A nanobody against a DUF771 protein from Limosilactobacillus fermentum

The starting design was a nanobody modelled against a DUF771 domain-containing protein from Limosilactobacillus fermentum, with all three CDRs and part of its framework resting on the target. All structures and outcomes here came from computation, and none was measured in an experiment. Residues are numbered sequentially along each chain, with no antibody scheme applied.

Target sequence: MMNKHKKHGGNEVLIELSESDYRRIAAELQPYLGQQPGVGWLRLADARPGLFANKSPTWIRTFIFDEFPEINIESGSEEAWVMNAHGKGKATQVYVPRARKWLDDHFDEIDWDAKL

Starting nanobody: QVQLQESGGGLVQAGGSLRLSCAASGSISSIDFMGWYRQAPGKQRELVAVIPGGNINYADSVKGRFTISRDNAKNTVYLQMDSLRPEDTAVYYCNAIIGGDPSGTYWGQGTQVTVSS

Backbone model:
Amino acid sequence: MMNKHKKHGGNEVLIELSESDYRRIAAELQPYLGQQPGVGWLRLADARPGLFANKSPTWIRTFIFDEFPEINIESGSEEAWVMNAHGKGKATQVYVPRARKWLDDHFDEIDWDAKL
Amino acid sequence: QVQLQESGGGLVQAGGSLRLSCAASGSISSIDFMGWYRQAPGKQRELVAVIPGGNINYADSVKGRFTISRDNAKNTVYLQMDSLRPEDTAVYYCNAIIGGDPSGTYWGQGTQVTVSS
């Protein structure tokens, strides 16, 4: 929560930040937040709760990424939303806008009860 | 509508260099991915170099020889190709994912790169 209250004679102060202040704060914090994925992308670990019912990375790779090779960015498919699906020294990333729609459209084609 | 225009292809001797450019134009809300793929005769299209943000990714066959960069002010991606080999001969395609609802995938028409031995 970025809003703070300002009160003369009170103990609470609200400081309003301009849009340029927010941009400066974001720029100053960038080095401390580490390398971030691009717009619309998440690393697999961050995507697990919201997209994959918190399944393990191995589960996701086995029952989703391996089963639907067209979703890999390396293929060049227009349905692709996964980069570096097997990691192998490179961070696995997913393009969330397309992943959400694709997973919804293919929900019944995925065996969510499958066991490793 | 978004259009991608590649330029910079041509014929070059092995060991030489080329620089490809790809400019995106049209109604661009955000560019969520840009990069280069290539297709050699008789082969499937393959990823060369991509930028899904700040994390550049190269095919292993071009690492150390090719450098991708992006000019966000011009909506343009570049591919600097050094130490070219005959096996780099292919049509090179620019690819972009433009954010929106729905997001869209766009391809350029391709530019020929030919590396003579």
């Amino acid at each position: 929560m970025m809003n703070k209250h300002k009160k003369h004679g009170g103990n609470e102060v609200l400081i309003e930040l301009s849009e340029s202040d927010y941009r400066r704060i974001a720029a100053e914090l960038q080095p401390y937040l580490g390398q971030q994925p691009g717009v619309g992308w998440l690393r697999l670990a961050d995507a697990r709760p919201g997209l994959f019912a918190n399944k393990s990375p191995t589960w996701i790779r086995t029952f989703i990424f391996d089963e639907f090779p067209e979703i890999n960015i390396e293929s060049g498919s227009e349905e692709a939303w996964v980069m570096n699906a097997h990691g192998k020294g490179k961070a696995t990333q997913v393009y969330v806008p397309r992943a959400r729609k694709w997973l919804d459209d293919h929900f019944d084609e995925i065996d969510w009860d499958a066991k490793l | 509508q978004v259009q991608l225009q590649e330029s910079g292809g041509g014929l070059v001797q092995a060991g030489g260099s080329l620089r490809l450019s790809c400019a995106a134009s049209g109604s661009i809300s955000s560019i969520d991915f840009m990069g280069w793929y290539r297709q050699a005769p008789g082969k499937q299209r393959e990823l060369v170099a991509v930028i899904p943000g700040g994390n550049i990714n190269y095919a292993d066959s071009v690492k150390g020889r090719f450098t991708i960069s992006r000019d966000n002010a011009k909506n343009t991606v570049y591919l600097q190709m050094d130490s070219l080999r005959p096996e780099d001969t292919a049509v090179y395609y620019c690819n972009a994912i433009i954010g929106g609802d729905p997001s869209g995938t766009y391809w350029g028409q391709g530019t020929q790169v030919t590396v003579s031995s």

The nanobody's Phe33, Pro52 and Ile97 covered a largely hydrophobic patch formed by target Trp41, Ile73, Met83 and Tyr95. Around it, Asp32 hydrogen-bonded to target Trp41 and Tyr95, and Asn57 to target Asn84 and Lys90. Framework residues Tyr37 and Arg45 held the target backbone at Ile73 and Gly76. Each step modified the best design so far, the parent sequence.

The first step put tyrosine in place of Phe33, valine in place of Asn57, tyrosine in place of Gly99 and isoleucine in place of Thr105. Computed binding fell sharply, and no reliable pose emerged. Valine and isoleucine cannot supply the side-chain hydrogen bonds that had reached target Asn84, Lys90 and Arg98, which may have contributed.

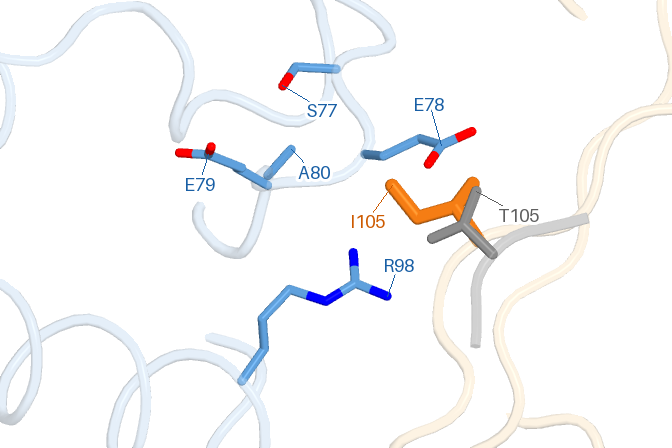
Isoleucine in place of Thr105 on the earlier pose, near target Glu78 and Arg98, with the old side chain gray, the new one orange and target residues blue. Each close-up shows one of several predicted models, with close polar atoms joined by dashes; some don't hold up in repeat predictions, and the text doesn't count them.

Step two, with leucine in place of Pro52, phenylalanine in place of Ile97, threonine in place of Ser103 and serine in place of Thr105, gave a predicted gain and became the parent sequence. Leu52 kept target Trp41 and Met83 and added Gln93, while Phe97 lay against target Trp41 and Tyr95. The Thr103 backbone bonded to target Arg98, although position 105 lost its own bond there and Asp32 let go of target Trp41 and Tyr95. Fuller coverage of the aromatic patch plausibly outweighed those losses, but no single substitution can take the credit.

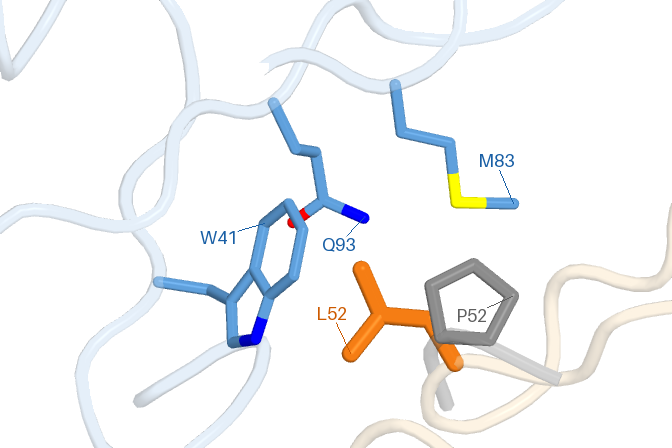
Leucine in place of Pro52 on the new pose, with target Trp41, Met83 and Gln93.

With tyrosine in place of Ser30, the nanobody was predicted to bind worse. The ring packed against target Val39, which serine had only grazed, but CDR3 lost backbone hydrogen bonds to target Tyr95 and Arg98. The local contact apparently came at the expense of the fit elsewhere.

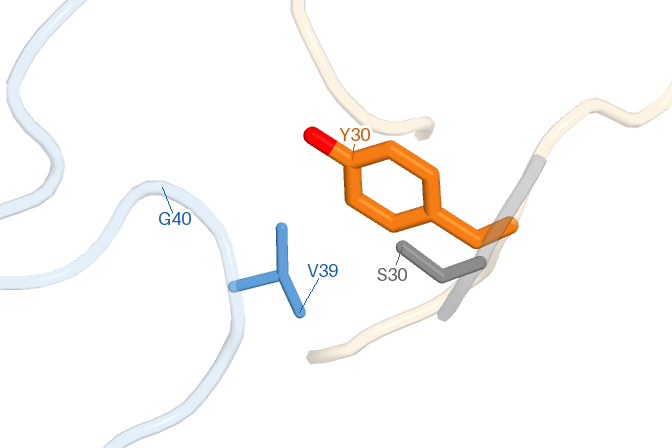
Tyrosine in place of Ser30, with target Val39 and Gly40.

Next came tryptophan in place of Asn55, alanine in place of Asn57, valine in place of Phe97 and glutamine in place of Gly104. The predicted loss was large, leaving no dependable pose. Likely costs were Asn57's bonds to target Asn84 and Lys90 and the ring that had met target Trp41.

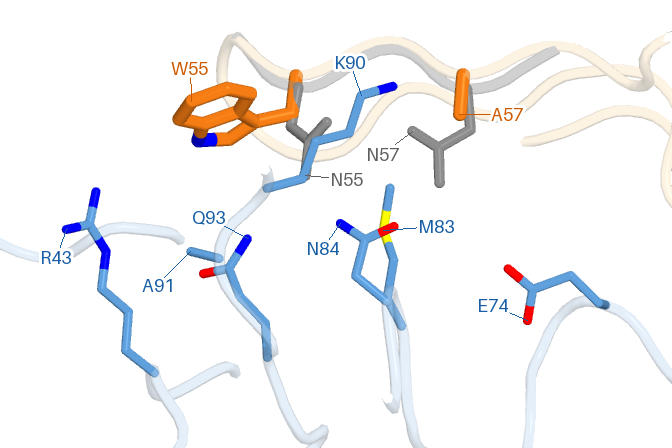
Tryptophan in place of Asn55 and alanine in place of Asn57 on the earlier pose, near target Met83, Asn84 and Lys90.

Glycine in place of Ile98, together with leucine in place of Pro102, was predicted to stabilize the complex, and both were carried forward. Backbone bonding to target Tyr95 passed from nanobody positions 98 and 101 to Leu102, which lay against target Pro97 alongside Thr103. Phe97 also reached target Ala80 and Arg98. Leucine has the backbone NH that proline lacks, and glycine allows unusual turns, so the pair may have let CDR3 settle more closely.

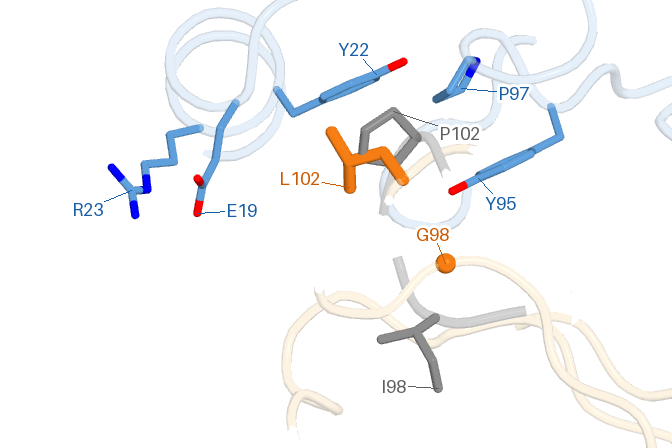
Leucine in place of Pro102 and glycine in place of Ile98, with target Tyr95 and Pro97.

Step six combined aspartate in place of Val50, tyrosine in place of Ile56, methionine in place of Phe97 and valine in place of Leu102. It was predicted to bind far worse and could not be placed with confidence. A charge near target Ile73 and Met83 could have been costly, as could altered packing on target Tyr95 and Pro97.

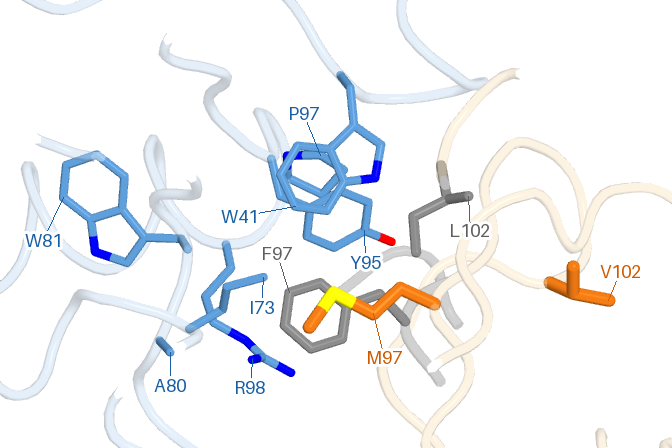
Methionine in place of Phe97 and valine in place of Leu102, with target Trp41, Tyr95 and Pro97.

Aspartate in place of Ile56, phenylalanine in place of Gly98, glutamine in place of Leu102 and aspartate in place of Thr103 sent computed binding steeply down. Position 56 kept its backbone bond to target Lys90, and position 98 remained marginal. Gln102 and Asp103, however, gave up the packing on target Pro97 and the bonds to target Tyr95 and Arg98, suggesting that this stretch needs some nonpolar surface.

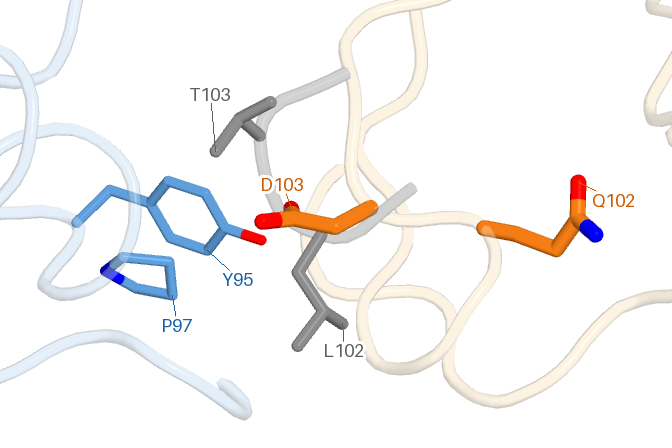
Glutamine in place of Leu102 and aspartate in place of Thr103 on the new pose, with target Tyr95 and Pro97.

The eighth step put asparagine in place of Asp32, proline in place of Phe33, isoleucine in place of Phe97 and alanine in place of Gly98. It was predicted to destabilize the complex severely, and the pose became uncertain. Both phenylalanines had rested on target Trp41, so removing them probably weakened the core.

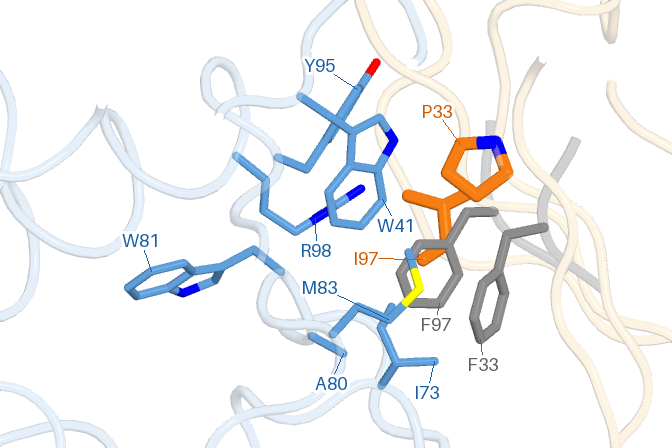
Isoleucine in place of Phe97 and proline in place of Phe33, with target Trp41, Ile73 and Tyr95.

Asparagine in place of Gly54 left computed binding essentially unchanged and was not kept. Neither residue made lasting contact with the target.

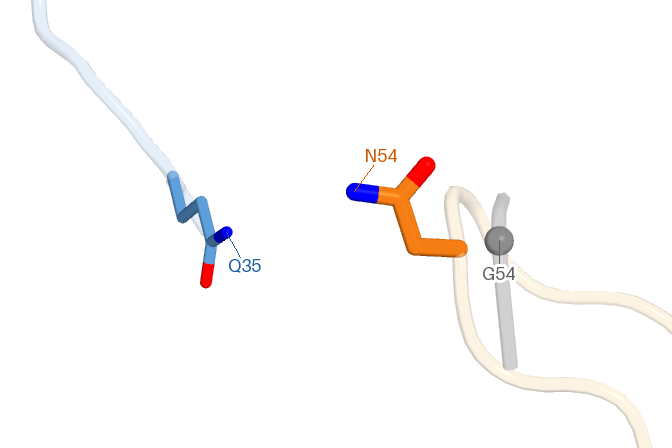
Asparagine in place of Gly54, with target Gln35.

Arginine in place of Gly104 was also predicted to be about neutral, so the parent sequence stood. The bond to target Arg98 survived, as one made through the backbone can. Nearby, Ser105 and Trp107 gained hydrogen bonds to the target while packing on target Val39 and Gly76 was lost, perhaps an even exchange.

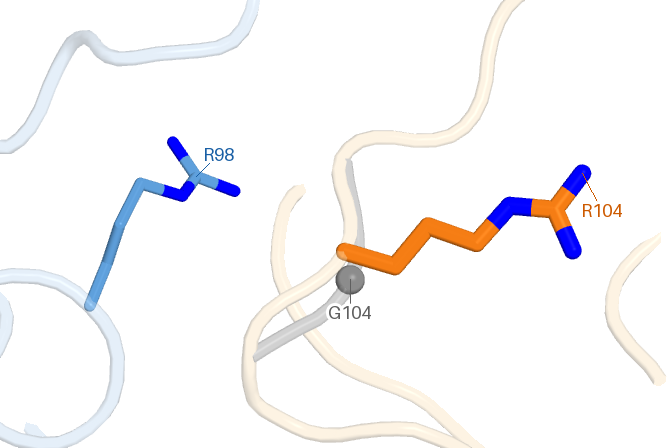
Arginine in place of Gly104, with target Arg98.

Valine in place of Leu52 and isoleucine in place of Phe97 brought a predicted loss. Valine still met target Trp41 and Met83, whereas Ile97 kept target Tyr95 and Arg98 but no longer reached Trp41 or Ala80. That points toward the missing ring, though the substitutions were not separated.

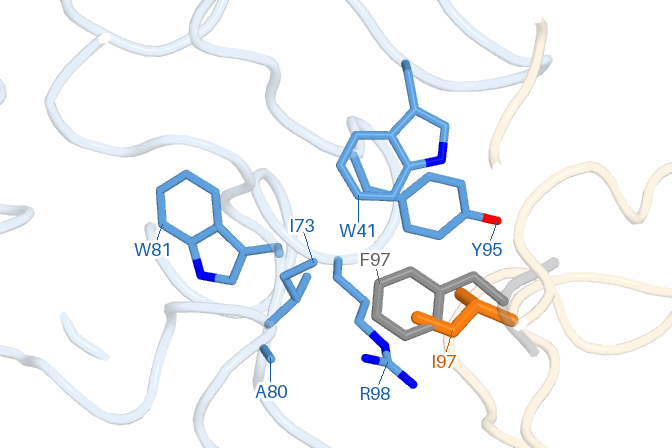
Isoleucine in place of Phe97, with target Trp41, Ala80, Tyr95 and Arg98.

With glutamate in place of Gly100, computed binding went up, and this became the parent sequence. Neither residue touched the target consistently. Elsewhere Ser105 gained packing on target Arg98 while several other contacts disappeared, so the contacts do not explain the gain.

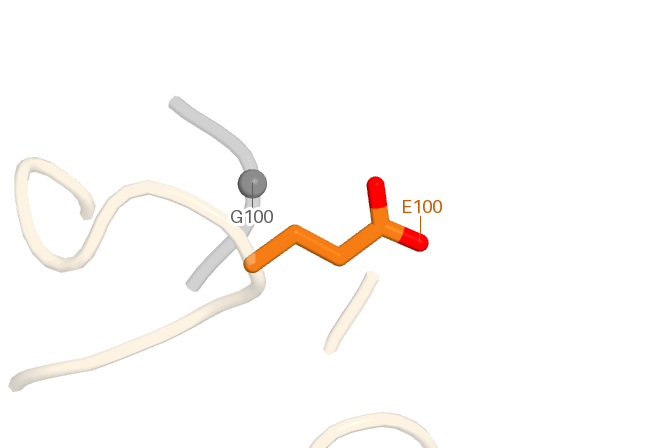
Glutamate in place of Gly100, with no target residue close enough to draw.

Tyrosine in place of Gly104 and aspartate in place of Ser105 produced a large predicted loss, with no trustworthy pose. Both positions had bordered target Arg98, where an aspartate might seem attractive. The pair may instead have disturbed the loop, although arginine had shown that position 104 could accept a large side chain.

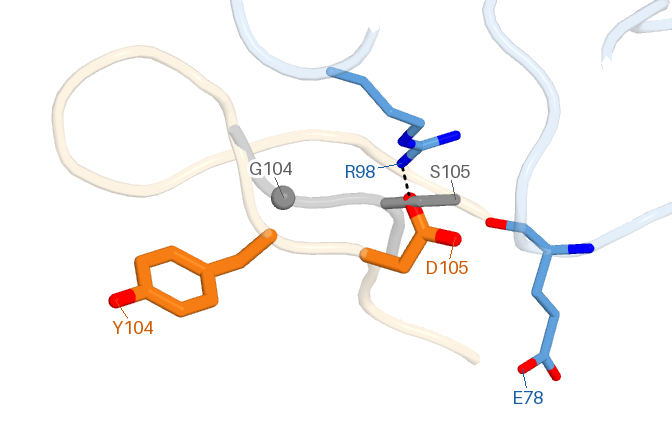
Aspartate in place of Ser105 and tyrosine in place of Gly104, with target Glu78 and Arg98.

Step fourteen, leucine in place of Phe33 with valine in place of Leu52, was predicted to bind much worse. Valine again kept its partners, but Leu33 lost hold of target Trp41 and Ile73. The nanobody's Met34 took up those contacts, apparently a poor replacement for the ring.

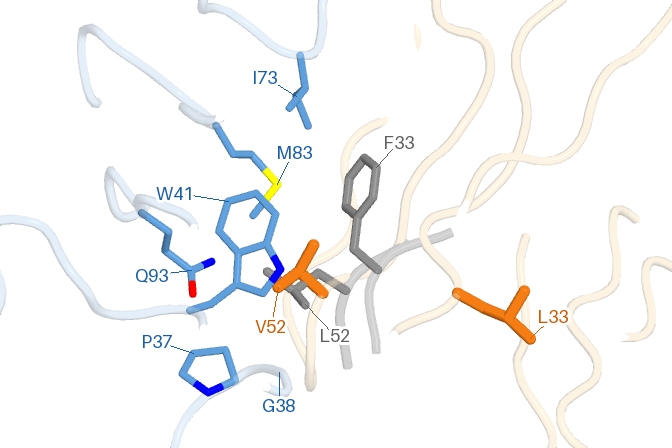
Valine in place of Leu52 and leucine in place of Phe33, with target Trp41, Ile73 and Met83.

Tyrosine in place of Leu52 was predicted to destabilize the complex. It retained target Trp41 and Met83, reached Gln93 and hydrogen-bonded to Asn84. But the pose shifted, and the nanobody's Tyr37 and Val50 lost their packing on target Ile73. The larger side chain probably fitted only by displacing the nanobody.

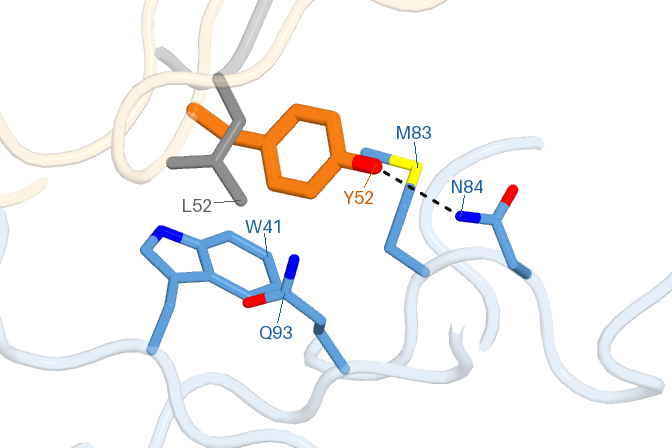
Tyrosine in place of Leu52, with target Trp41, Met83, Asn84 and Gln93.

Leucine in place of Asp32 was enough for a large predicted loss, and the model found no convincing pose. Aspartate had sat against target Gly38 and bonded to the backbone of target Val39. Leucine's side chain cannot make that bond, which suggests that this target loop needs a polar partner.

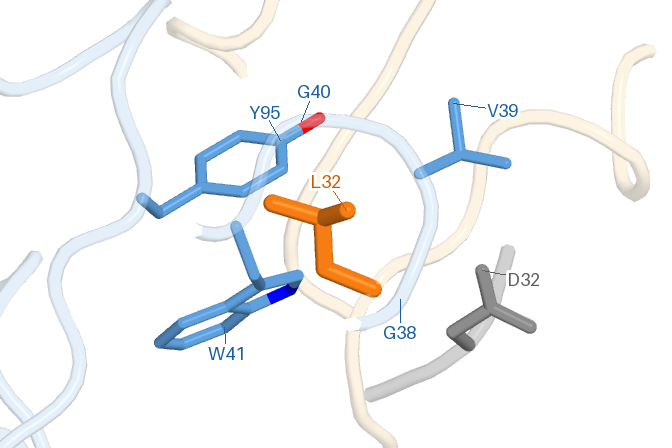
Leucine in place of Asp32 on the earlier pose, with target Gly38, Val39 and Trp41.

Aspartate in place of Phe97 drove computed binding far down and left the placement unresolved. In the parent sequence the ring touched target Trp41, Ile73, Tyr95 and Arg98. A short carboxylate would leave that space unfilled and be costly to bury, presumably more than the nearby arginine could repay.

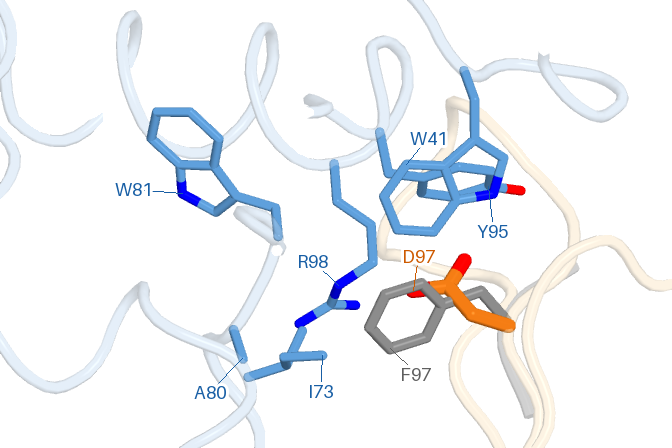
Aspartate in place of Phe97 on the earlier pose, with target Trp41, Ile73, Tyr95 and Arg98.

Tyrosine in place of Asn57 and asparagine in place of Asp101 were predicted to destabilize the complex greatly. Tyr57 lay against target Glu74 and abandoned the hydrogen bonds to target Asn84 and Lys90. Position 101 had no stable contact either way, making those bonds the likelier cause, though Thr103 also slipped off target Pro97.

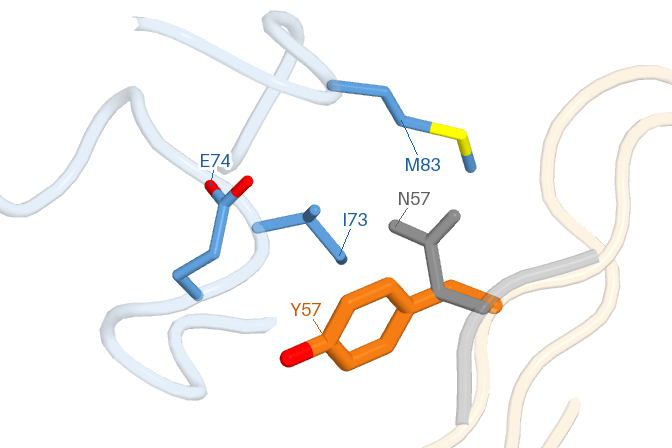
Tyrosine in place of Asn57 on the new pose, with target Ile73, Glu74 and Met83.

The best design was therefore the one from step twelve, carrying Leu52, Phe97, Gly98, Glu100, Leu102, Thr103 and Ser105. It was predicted to bind far better than the start, with a confidently modelled interface.

Final nanobody: QVQLQESGGGLVQAGGSLRLSCAASGSISSIDFMGWYRQAPGKQRELVAVILGGNINYADSVKGRFTISRDNAKNTVYLQMDSLRPEDTAVYYCNAFGGEDLTGSYWGQGTQVTVSS

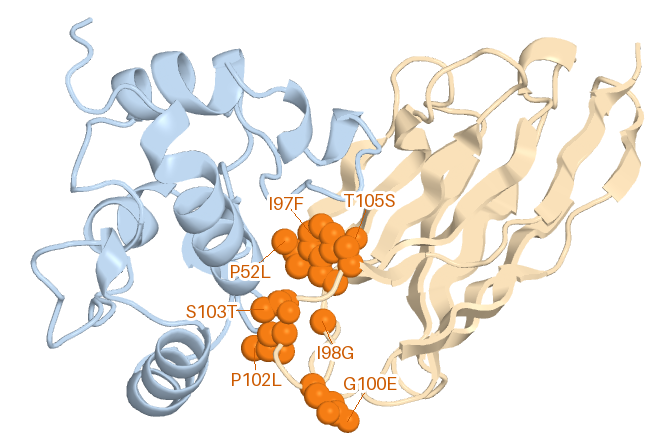
The whole final complex, with the target pale blue, the nanobody pale orange and side chains that differ from the start as orange spheres.

The predictions favor a binder that covers target Trp41, Ile73, Met83 and Tyr95 with phenylalanines at positions 33 and 97 and a medium-sized aliphatic residue such as leucine at 52. At the rim they favor polar partners: Asp32 for the backbone of target Val39, and Asn57 for target Asn84 and Lys90, although Asn57, like Phe33, was only changed in combination. In CDR3, Leu102 and Thr103 supplied nonpolar surface for target Pro97 and backbone bonds to target Tyr95 and Arg98, while Glu100 helped for reasons that remain unclear. Framework Tyr37 and Arg45 bonded to the target backbone in both the first and final models but were never varied. The predictions argue against removing the core rings, placing a carboxylate in the hydrophobic patch, giving up the rim's hydrogen bonds, or adding tyrosine's bulk at 30 or 52, where new local contacts came with losses elsewhere.